Nanobody variants against a DUF4440 domain-containing protein

The nanobody covered a patch of helix, strands and adjoining loops on a DUF4440 domain-containing protein from Pseudomonadota. This surface mixed aromatic and charged side chains with exposed backbone groups. All structures and outcomes here came from computation, and no affinity was measured.

Target sequence: MPANVKAKDKMADPSIETVLEQLAAREPIFHRREFGTSREALEAMTDEGFWEIGASGRVYGRDFVIDNLIERYRDPEPHDWPCHDFTISRLADGLYRLSYILEEPGRRTRRTTLWRNTPEGWKILFHQGTVIV

Starting nanobody: QLQLVESGGGLVQPGGSLRLSCEASGFTFSSNIMGWYRQAPGKQRELVAFIYNSGSTNYADSVKGRFTISRDNAKNTVYLQMNSLRPEDTAIYYCAKEDYDGAGSVGDSRLYWGKGTPVTVSS

This is the structural model for those sequences.
């Protein structure tokens, strides 16, 4: 048997455990300044169709979110962002749903994020947060 | 210092109209969602309408077709045109600045309120 078939190289799909490790390192999204805070960096980590639902149920599009973050990044992070209770599902090739709990002063929220693995890196497609009462 | 100052409330007969105004200062008005809430005696404060910085709007079902929210970013002002007023519209009306409460929010997503302007719809 031929030892290798190299008509087309395929990127190996990472294990689900590896994907969880990589995505958990990026969460909570937009509070991980090591991934960049410039408009260019924020565009690189978001899908062109990125949108989200805030805790109030309001809907925000990509440009609004990036504009808001650029203003916010002028101030330091007000506290730590402890996350736990991560779960992950592969929904399709290169597409993942992540869920976790975020602890904040005075509240807890459950976050759901959708991520695409692309040749340019991870891009978030969607976020929703729900207050845990 | 953040301030929201409502005006235009008063006493009006059923079927009448009022226009509320809210002047804002102490933040970048054009980059924020603005809204109107109201609180009737003995009830919880409820959303009436909000307007995105893009101009897109959303309304409570109870006021659709009768109330119109608008904004003038040059004047840092948001308006509520209230037509076909009913006794059940009687409330204190509050202007609100809606903080971004998505993934990148850094705090409690509390609304910031003005002092309110009273509206009474009565014969």
């Amino acid at each position: 048997m031929p030892a290798n078939v190299k008509a087309k190289d395929k990127m190996a799909d990472p294990s689900i455990e590896t994907v969880l490790e990589q995505l958990a390192a990026r969460e909570p999204i937009f509070h991980r300044r090591e991934f960049g805070t410039s408009r260019e960096a924020l565009e690189a980590m978001t899908d062109e169709g990125f949108w989200e639902i805030g805790a109030s149920g309001r809907v925000y599009g990509r440009d609004f979110v990036i504009d808001n973050l650029i203003e916010r990044y002028r101030d330091p992070e007000p506290h730590d962002w402890p996350c736990h209770d991560f779960t992950i599902s592969r929904l399709a090739d290169g597409l993942y749903r992540l869920s976790y709990i975020l602890e904040e002063p005075g509240r807890r929220t459950r976050r759901t994020t959708l991520w695409r693995n692309t040749p340019e890196g991870w891009k978030i497609l969607f976020h929703q947060g729900t207050v845990i009462v | 210092q953040l301030q929201l100052v409502e005006s235009g409330g008063g006493l009006v007969q059923p079927g009448g109209s009022l226009r509320l105004s809210c002047e804002a200062s102490g933040f970048t008005f054009s980059s924020n969602i603005m809204g109107w809430y109201r609180q009737a005696p003995g009830k919880q404060r409820e959303l009436v309408a909000f307007i995105y910085n893009s101009g897109s709007t959303n309304y409570a079902d109870s006021v659709k077709g009768r109330f119109t929210i608008s904004r003038d970013n040059a004047k840092n002002t948001v308006y509520l045109q209230m037509n076909s007023l009913r006794p059940e519209d009687t409330a204190i009306y509050y202007c609100a600045k809606e903080d971004y409460d998505g993934a990148g929010s850094v705090g409690d997503s509390r609304l910031y309120w003005g002092k309110g302007t009273p509206v009474t719809v009565s014969s």

Numbering runs sequentially along each chain rather than by an antibody scheme, and residues belong to the binder unless assigned to the target. Of the binding loops, CDR1 and CDR2 lay against target Arg58, Val59, Tyr60 and Phe64, while CDR3 extended from there toward target Phe30 and Trp81. Each trial was built on and compared with the reference, the best design up to that point.

Trial 1. The substitution p.Val106His replaced a CDR3 valine that rested against target Arg72, Pro78 and Trp81 and hydrogen-bonded through its backbone to target His79. It was predicted to be neutral and was not kept. Histidine retained only the contacts with target Arg72 and Pro78, suggesting that the others were dispensable.

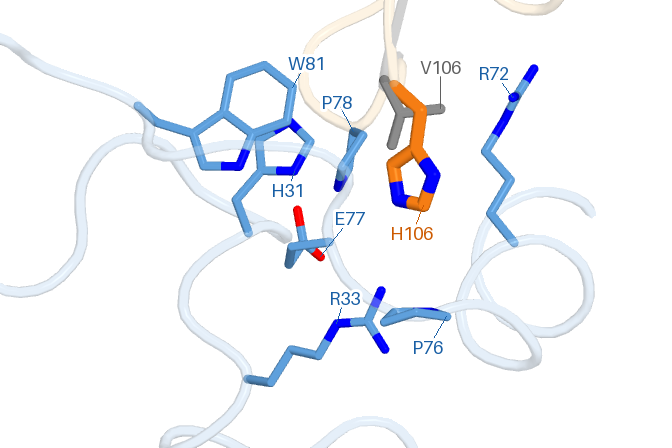
The site of p.Val106His near target Arg72, Pro78 and Trp81, with the old side chain gray, the new one orange and target residues blue. The close-ups each come from a single predicted structure, whose polar contacts are dashed; only those that persist from model to model count as bonds in the text.

Trial 2. Here p.Ile33Leu was paired with p.Asp101Ser. Ile33 in CDR1 touched target Tyr60 and Phe64, while Asp101 in CDR3 hydrogen-bonded to target Ala55, Ser56 and Tyr60 and formed a salt bridge with target Arg58. Predicted binding was far weaker, and the binder could not be placed reliably. Serine may have been unable to sustain the aspartate's polar network, although this trial alone could not separate the substitutions.

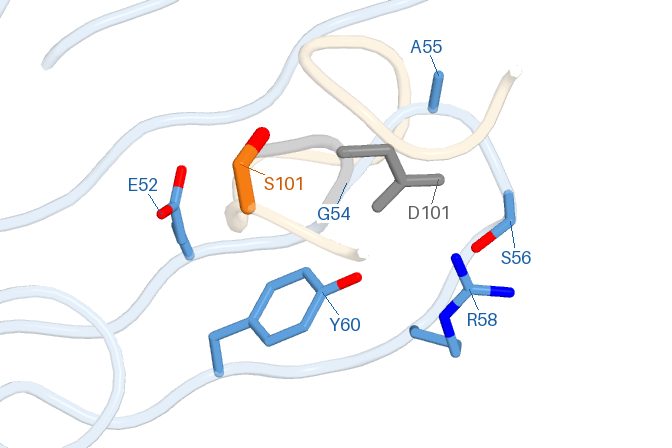
The p.Asp101Ser change, overlaid on the reference pose beside target Ala55, Ser56, Arg58 and Tyr60.

Trial 3. On its own, p.Ile33Leu reshaped the side chain lying on target Tyr60 and Phe64. Predicted affinity was essentially unchanged, and isoleucine stayed. Leucine touched target Arg58 and Phe64, apparently serving as an equivalent aliphatic group. This pointed to p.Asp101Ser as the main liability in trial 2.

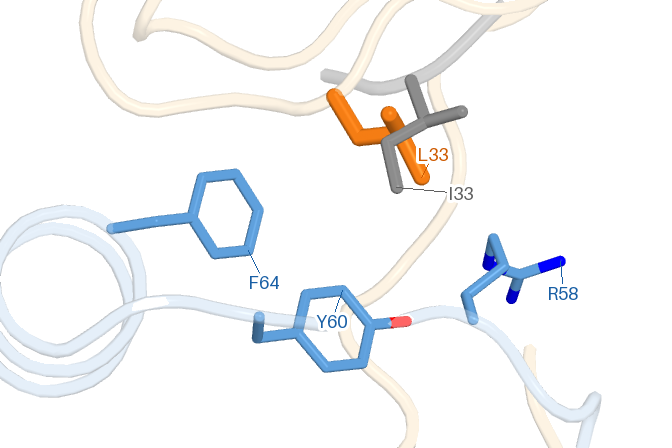
The substitution p.Ile33Leu beside target Arg58, Tyr60 and Phe64.

Trial 4. With p.Tyr100Lys, CDR3 exchanged a tyrosine that hydrogen-bonded to target Glu52 and nestled among target Tyr60, Phe64, Val65 and Asn68. By the model, the variant was less likely to bind. No dependable pose emerged, but a flexible lysine probably could not replace the ring's broad packing surface, even with a glutamate nearby.

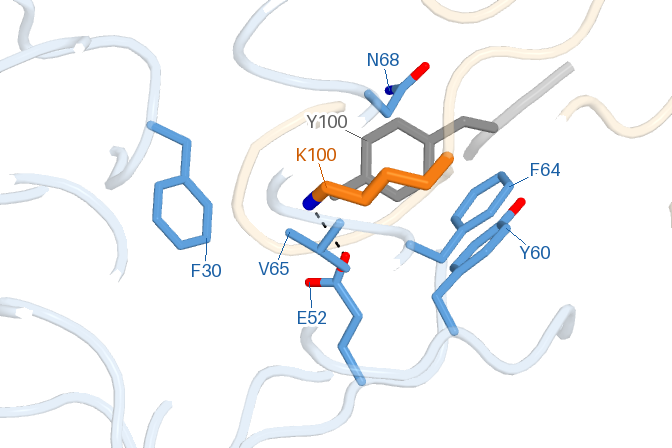
The site of p.Tyr100Lys among target Glu52, Tyr60, Phe64, Val65 and Asn68.

Trial 5. This variant combined p.Ile33Phe, at the contact with target Tyr60 and Phe64, and p.Gly104Arg, where the CDR3 backbone hydrogen-bonded to target Arg72. Predicted affinity was lower, and the binding geometry was uncertain. Either larger side chain could have crowded the interface.

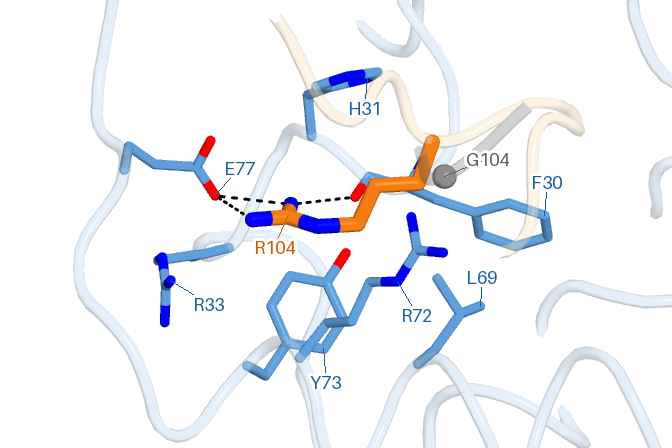
The p.Gly104Arg change near target Phe30, His31, Leu69 and Arg72.

Trial 6. The substitution p.Gly104Ser added a small side chain to the glycine bonded to target Arg72. It was predicted to be deleterious. There was no trustworthy pose to inspect, but the loop may have needed glycine's small size or its unusual range of backbone angles.

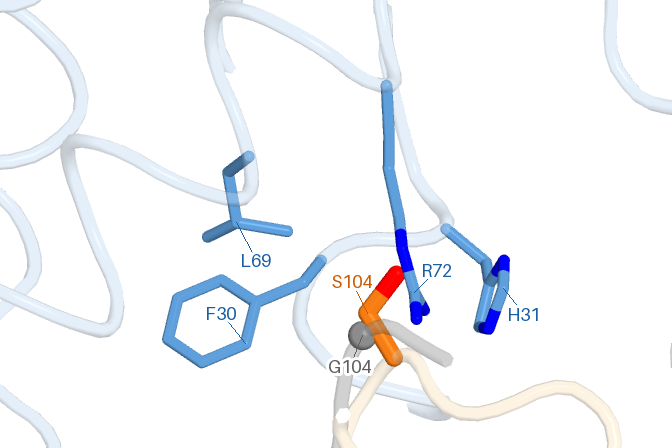
The substitution p.Gly104Ser with target Phe30, His31, Leu69 and Arg72.

Trial 7. In p.Asp101Arg, the charge was reversed at the residue engaging target Ala55, Ser56, Arg58 and Tyr60. Predicted binding was weaker, with no reliable placement of the binder. Arginine's side chain cannot accept hydrogen bonds as a carboxylate does, and target Arg58 may also have repelled it.

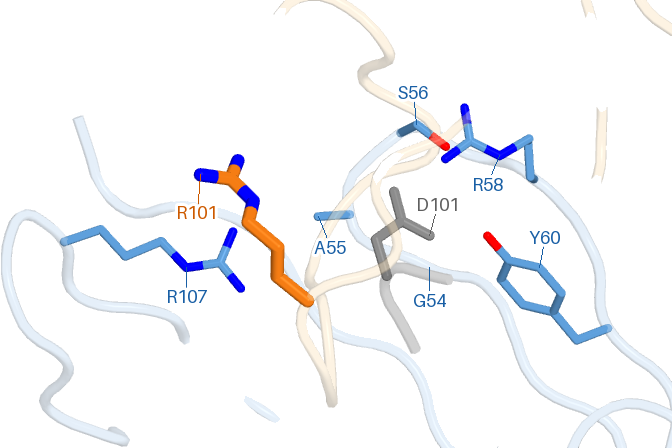
The p.Asp101Arg variant laid onto the reference pose near target Ala55, Ser56, Arg58 and Arg107.

Trial 8. The substitution p.Ala103Phe enlarged a CDR3 residue that touched target Phe30 and His127 and bonded through its backbone to target His31 and Glu52. Predicted affinity held level, so alanine remained. Phenylalanine kept those contacts and reached target Pro28, Ile29, Thr113 and Ile124. Polar contacts lost elsewhere, including the salt bridge from Asp101 to target Arg58, may have offset the added packing.

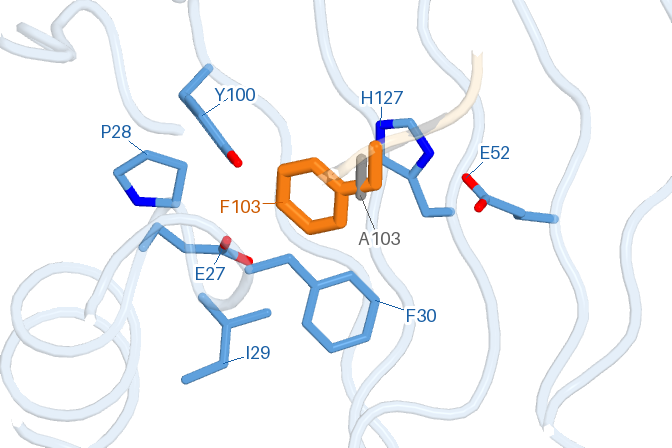
The site of p.Ala103Phe beside target Pro28, Ile29, Phe30 and His127.

Trial 9. In CDR1, p.Ser31Val replaced a serine that only grazed target Phe64. Predicted binding was far stronger, and this variant became the reference. Val31 lay against target Glu71, and its backbone hydrogen-bonded to target Asn68, probably seating CDR1 more firmly on the helix. The gain came despite the loss of the bonds from Asp99 and Asp101 to target Arg58.

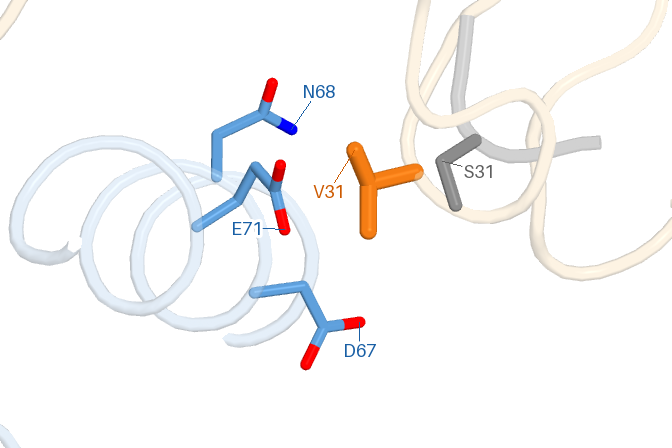
The substitution p.Ser31Val next to target Asp67, Asn68 and Glu71.

Trial 10. With p.Val106Phe, an aromatic ring took the place of the valine touching target Arg72, Pro78 and Trp81. The model made this variant much less likely to bind. Phenylalanine traded target Trp81 for target His31, and hydrogen bonds from Gly104 to target Arg72 and from Asn53 to target Asp67 disappeared. Asp99 and Tyr100 now engaged that arginine, suggesting that the ring, bulkier and less polar than histidine, had rearranged the interface unfavorably.

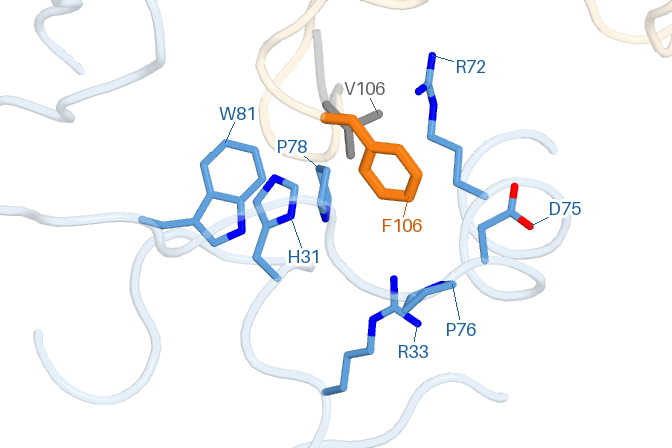
The p.Val106Phe change among target His31, Arg72, Pro78 and Trp81.

Trial 11. Together, p.Gly104Ala and p.Val106Thr altered the glycine bonded to target Arg72 and the valine resting on target Arg72, Pro78 and Trp81. Predicted affinity was much lower. Ala104 kept the backbone bond and touched target Phe30 and Leu69, while Thr106 left target Trp81 and bonded through its backbone to target His79. Asp101 lost a hydrogen bond to target Ala55. Trial 6 made the glycine replacement the likelier cause, although neither substitution was isolated.

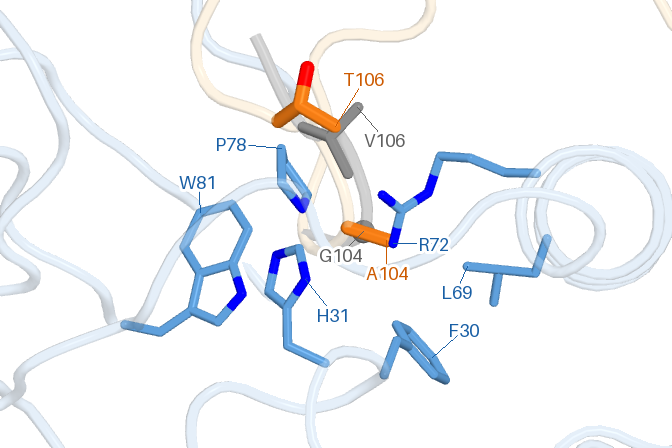
The substitutions p.Gly104Ala and p.Val106Thr near target Phe30, Leu69, Arg72 and Pro78.

Trial 12. The substitution p.Asn32Thr changed a CDR1 residue with no persistent target contact. It was predicted to be beneficial and joined Val31 in the reference. Threonine merely brushed target Phe64, so direct contacts did not explain the gain.

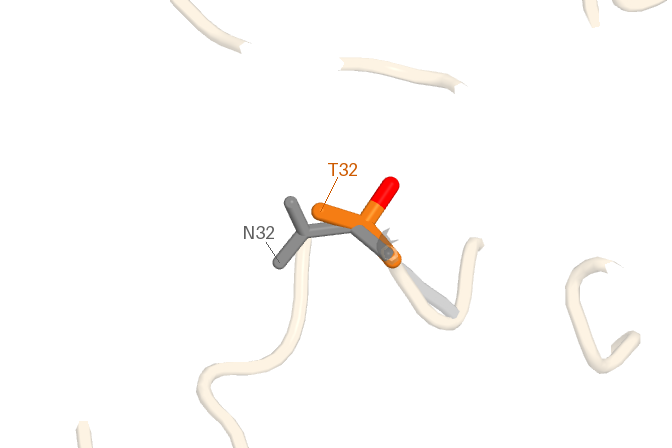
The site of p.Asn32Thr, with no target residue near enough to draw.

Trial 13. In p.Asp101Asn, a neutral amide replaced the carboxylate of the residue bonded to target Ala55, Ser56 and Tyr60. Predicted binding weakened. The pose shifted, leaving Asn101 against target Arg72, away from its former partners. Because the two residues are similar in size, the site probably depended on aspartate's charge or its paired acceptor oxygens.

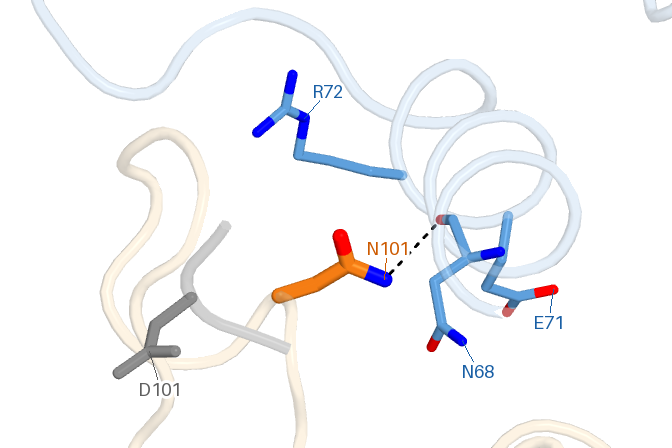
The p.Asp101Asn change near target Asn68, Glu71 and Arg72, with the previous binder overlaid on the new pose.

Trial 14. Next, p.Ser105Trp replaced a CDR3 serine whose backbone hydrogen-bonded to target His31. By the model, the variant was about as likely to bind, and it was not retained. Tryptophan leaned on target Arg107, but the backbone bond was lost and the binder's Arg110 approached the like-charged target Arg58. These effects may have cancelled.

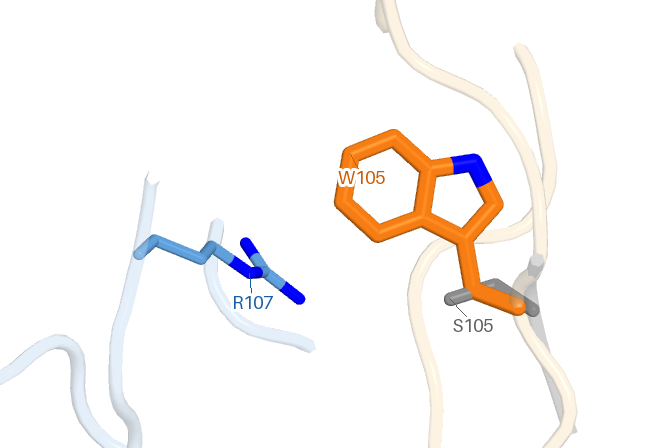
The substitution p.Ser105Trp beside target Arg107.

Trial 15. The pair p.Ile33Pro and p.Gly104Gln changed the isoleucine then touching target Arg58, Tyr60 and Phe64 and the glycine bonded to target Arg72. The combination was predicted to be strongly deleterious and gave no credible pose. Proline could have distorted CDR1, or glutamine could have strained CDR3.

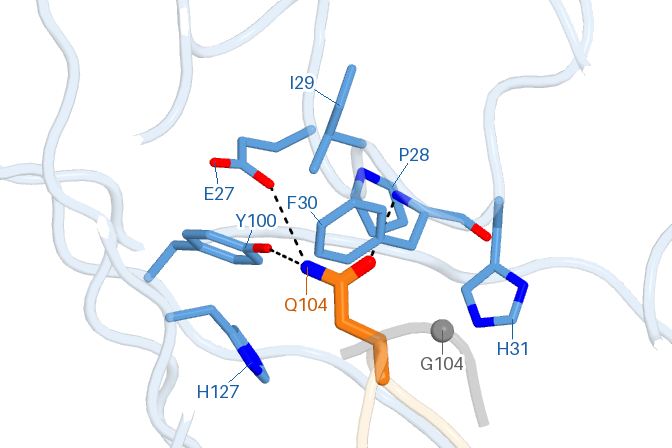
The site of p.Gly104Gln with target Ile29, Phe30, His31 and His127.

Trial 16. With p.Val106Gly, the side chain contacting target Arg72, Pro78 and Trp81 was removed. Predicted binding changed little, and the reference stood. Glycine made only glancing contact with target Arg72, His79 and Trp81, implying that valine's packing had contributed little overall.

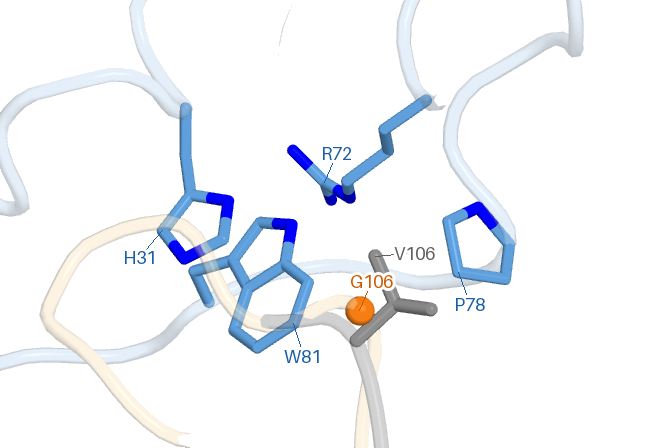
The p.Val106Gly change near target His31, Arg72, Pro78 and Trp81.

Trial 17. This variant joined p.Ser56Glu, at a CDR2 position without lasting target contact, to p.Val106Asn, at the valine touching target Arg72, Pro78 and Trp81. Predicted affinity was higher, and both were kept. Glu56 still had no steady partner. Asn106 lay against target Arg72 and Pro78, hydrogen-bonding to that arginine and, through its backbone, to target His79. Asp101 lost some loop contacts but gained a salt bridge with target Arg107. The new polar bonds offered a plausible explanation, though neither substitution could be credited alone.

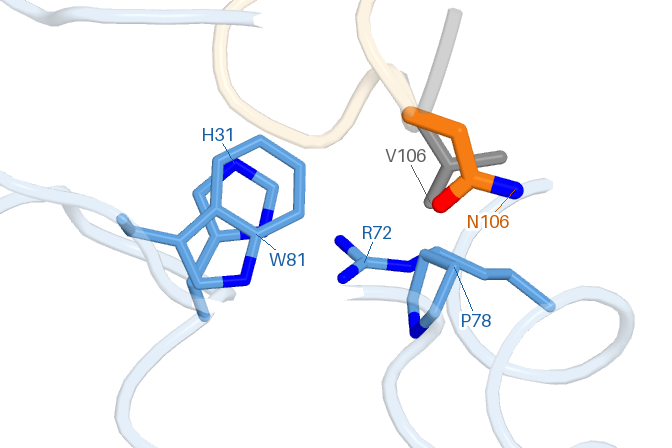
The substitution p.Val106Asn among target His31, Arg72, Pro78 and Trp81.

The best design overall came from trial 17 and carried p.Ser31Val, p.Asn32Thr, p.Ser56Glu and p.Val106Asn. Its predicted binding was far stronger than that of the starting nanobody, and its interface was modelled with confidence.

Final nanobody: QLQLVESGGGLVQPGGSLRLSCEASGFTFSVTIMGWYRQAPGKQRELVAFIYNSGETNYADSVKGRFTISRDNAKNTVYLQMNSLRPEDTAIYYCAKEDYDGAGSNGDSRLYWGKGTPVTVSS

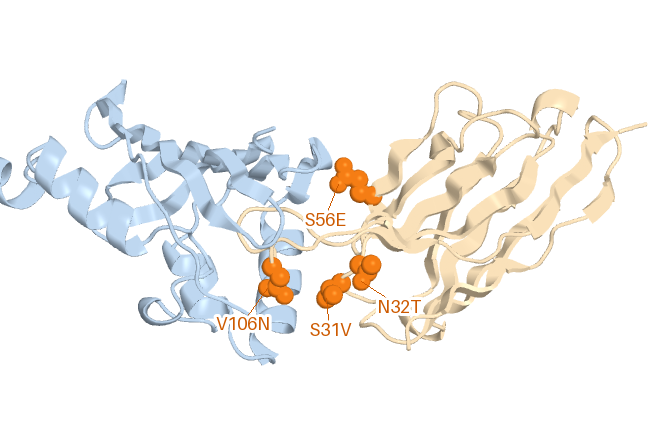
The final complex, with the target pale blue, the binder pale orange and side chains that differ from the start as orange spheres.

For this target, the predictions favored a CDR3 with an aromatic Tyr100 among target Tyr60, Phe64 and Val65, an acidic Asp101 at the target's Ala55–Ser56 loop, and Gly104 beside target Arg72. In CDR1 they favored valine at 31 against the helix, threonine at 32, and isoleucine or leucine at 33. Thr28, Phe50, Tyr52, Asn53 and Glu98 also contacted the target but were never varied.

Positions 103 and 105 accepted large aromatic side chains without predicted benefit. Position 106 tolerated histidine or glycine and fared best with asparagine, tested only alongside Glu56. The predictions argued against lysine at 100, removing the carboxylate at 101, adding a side chain at 104, and phenylalanine at 106.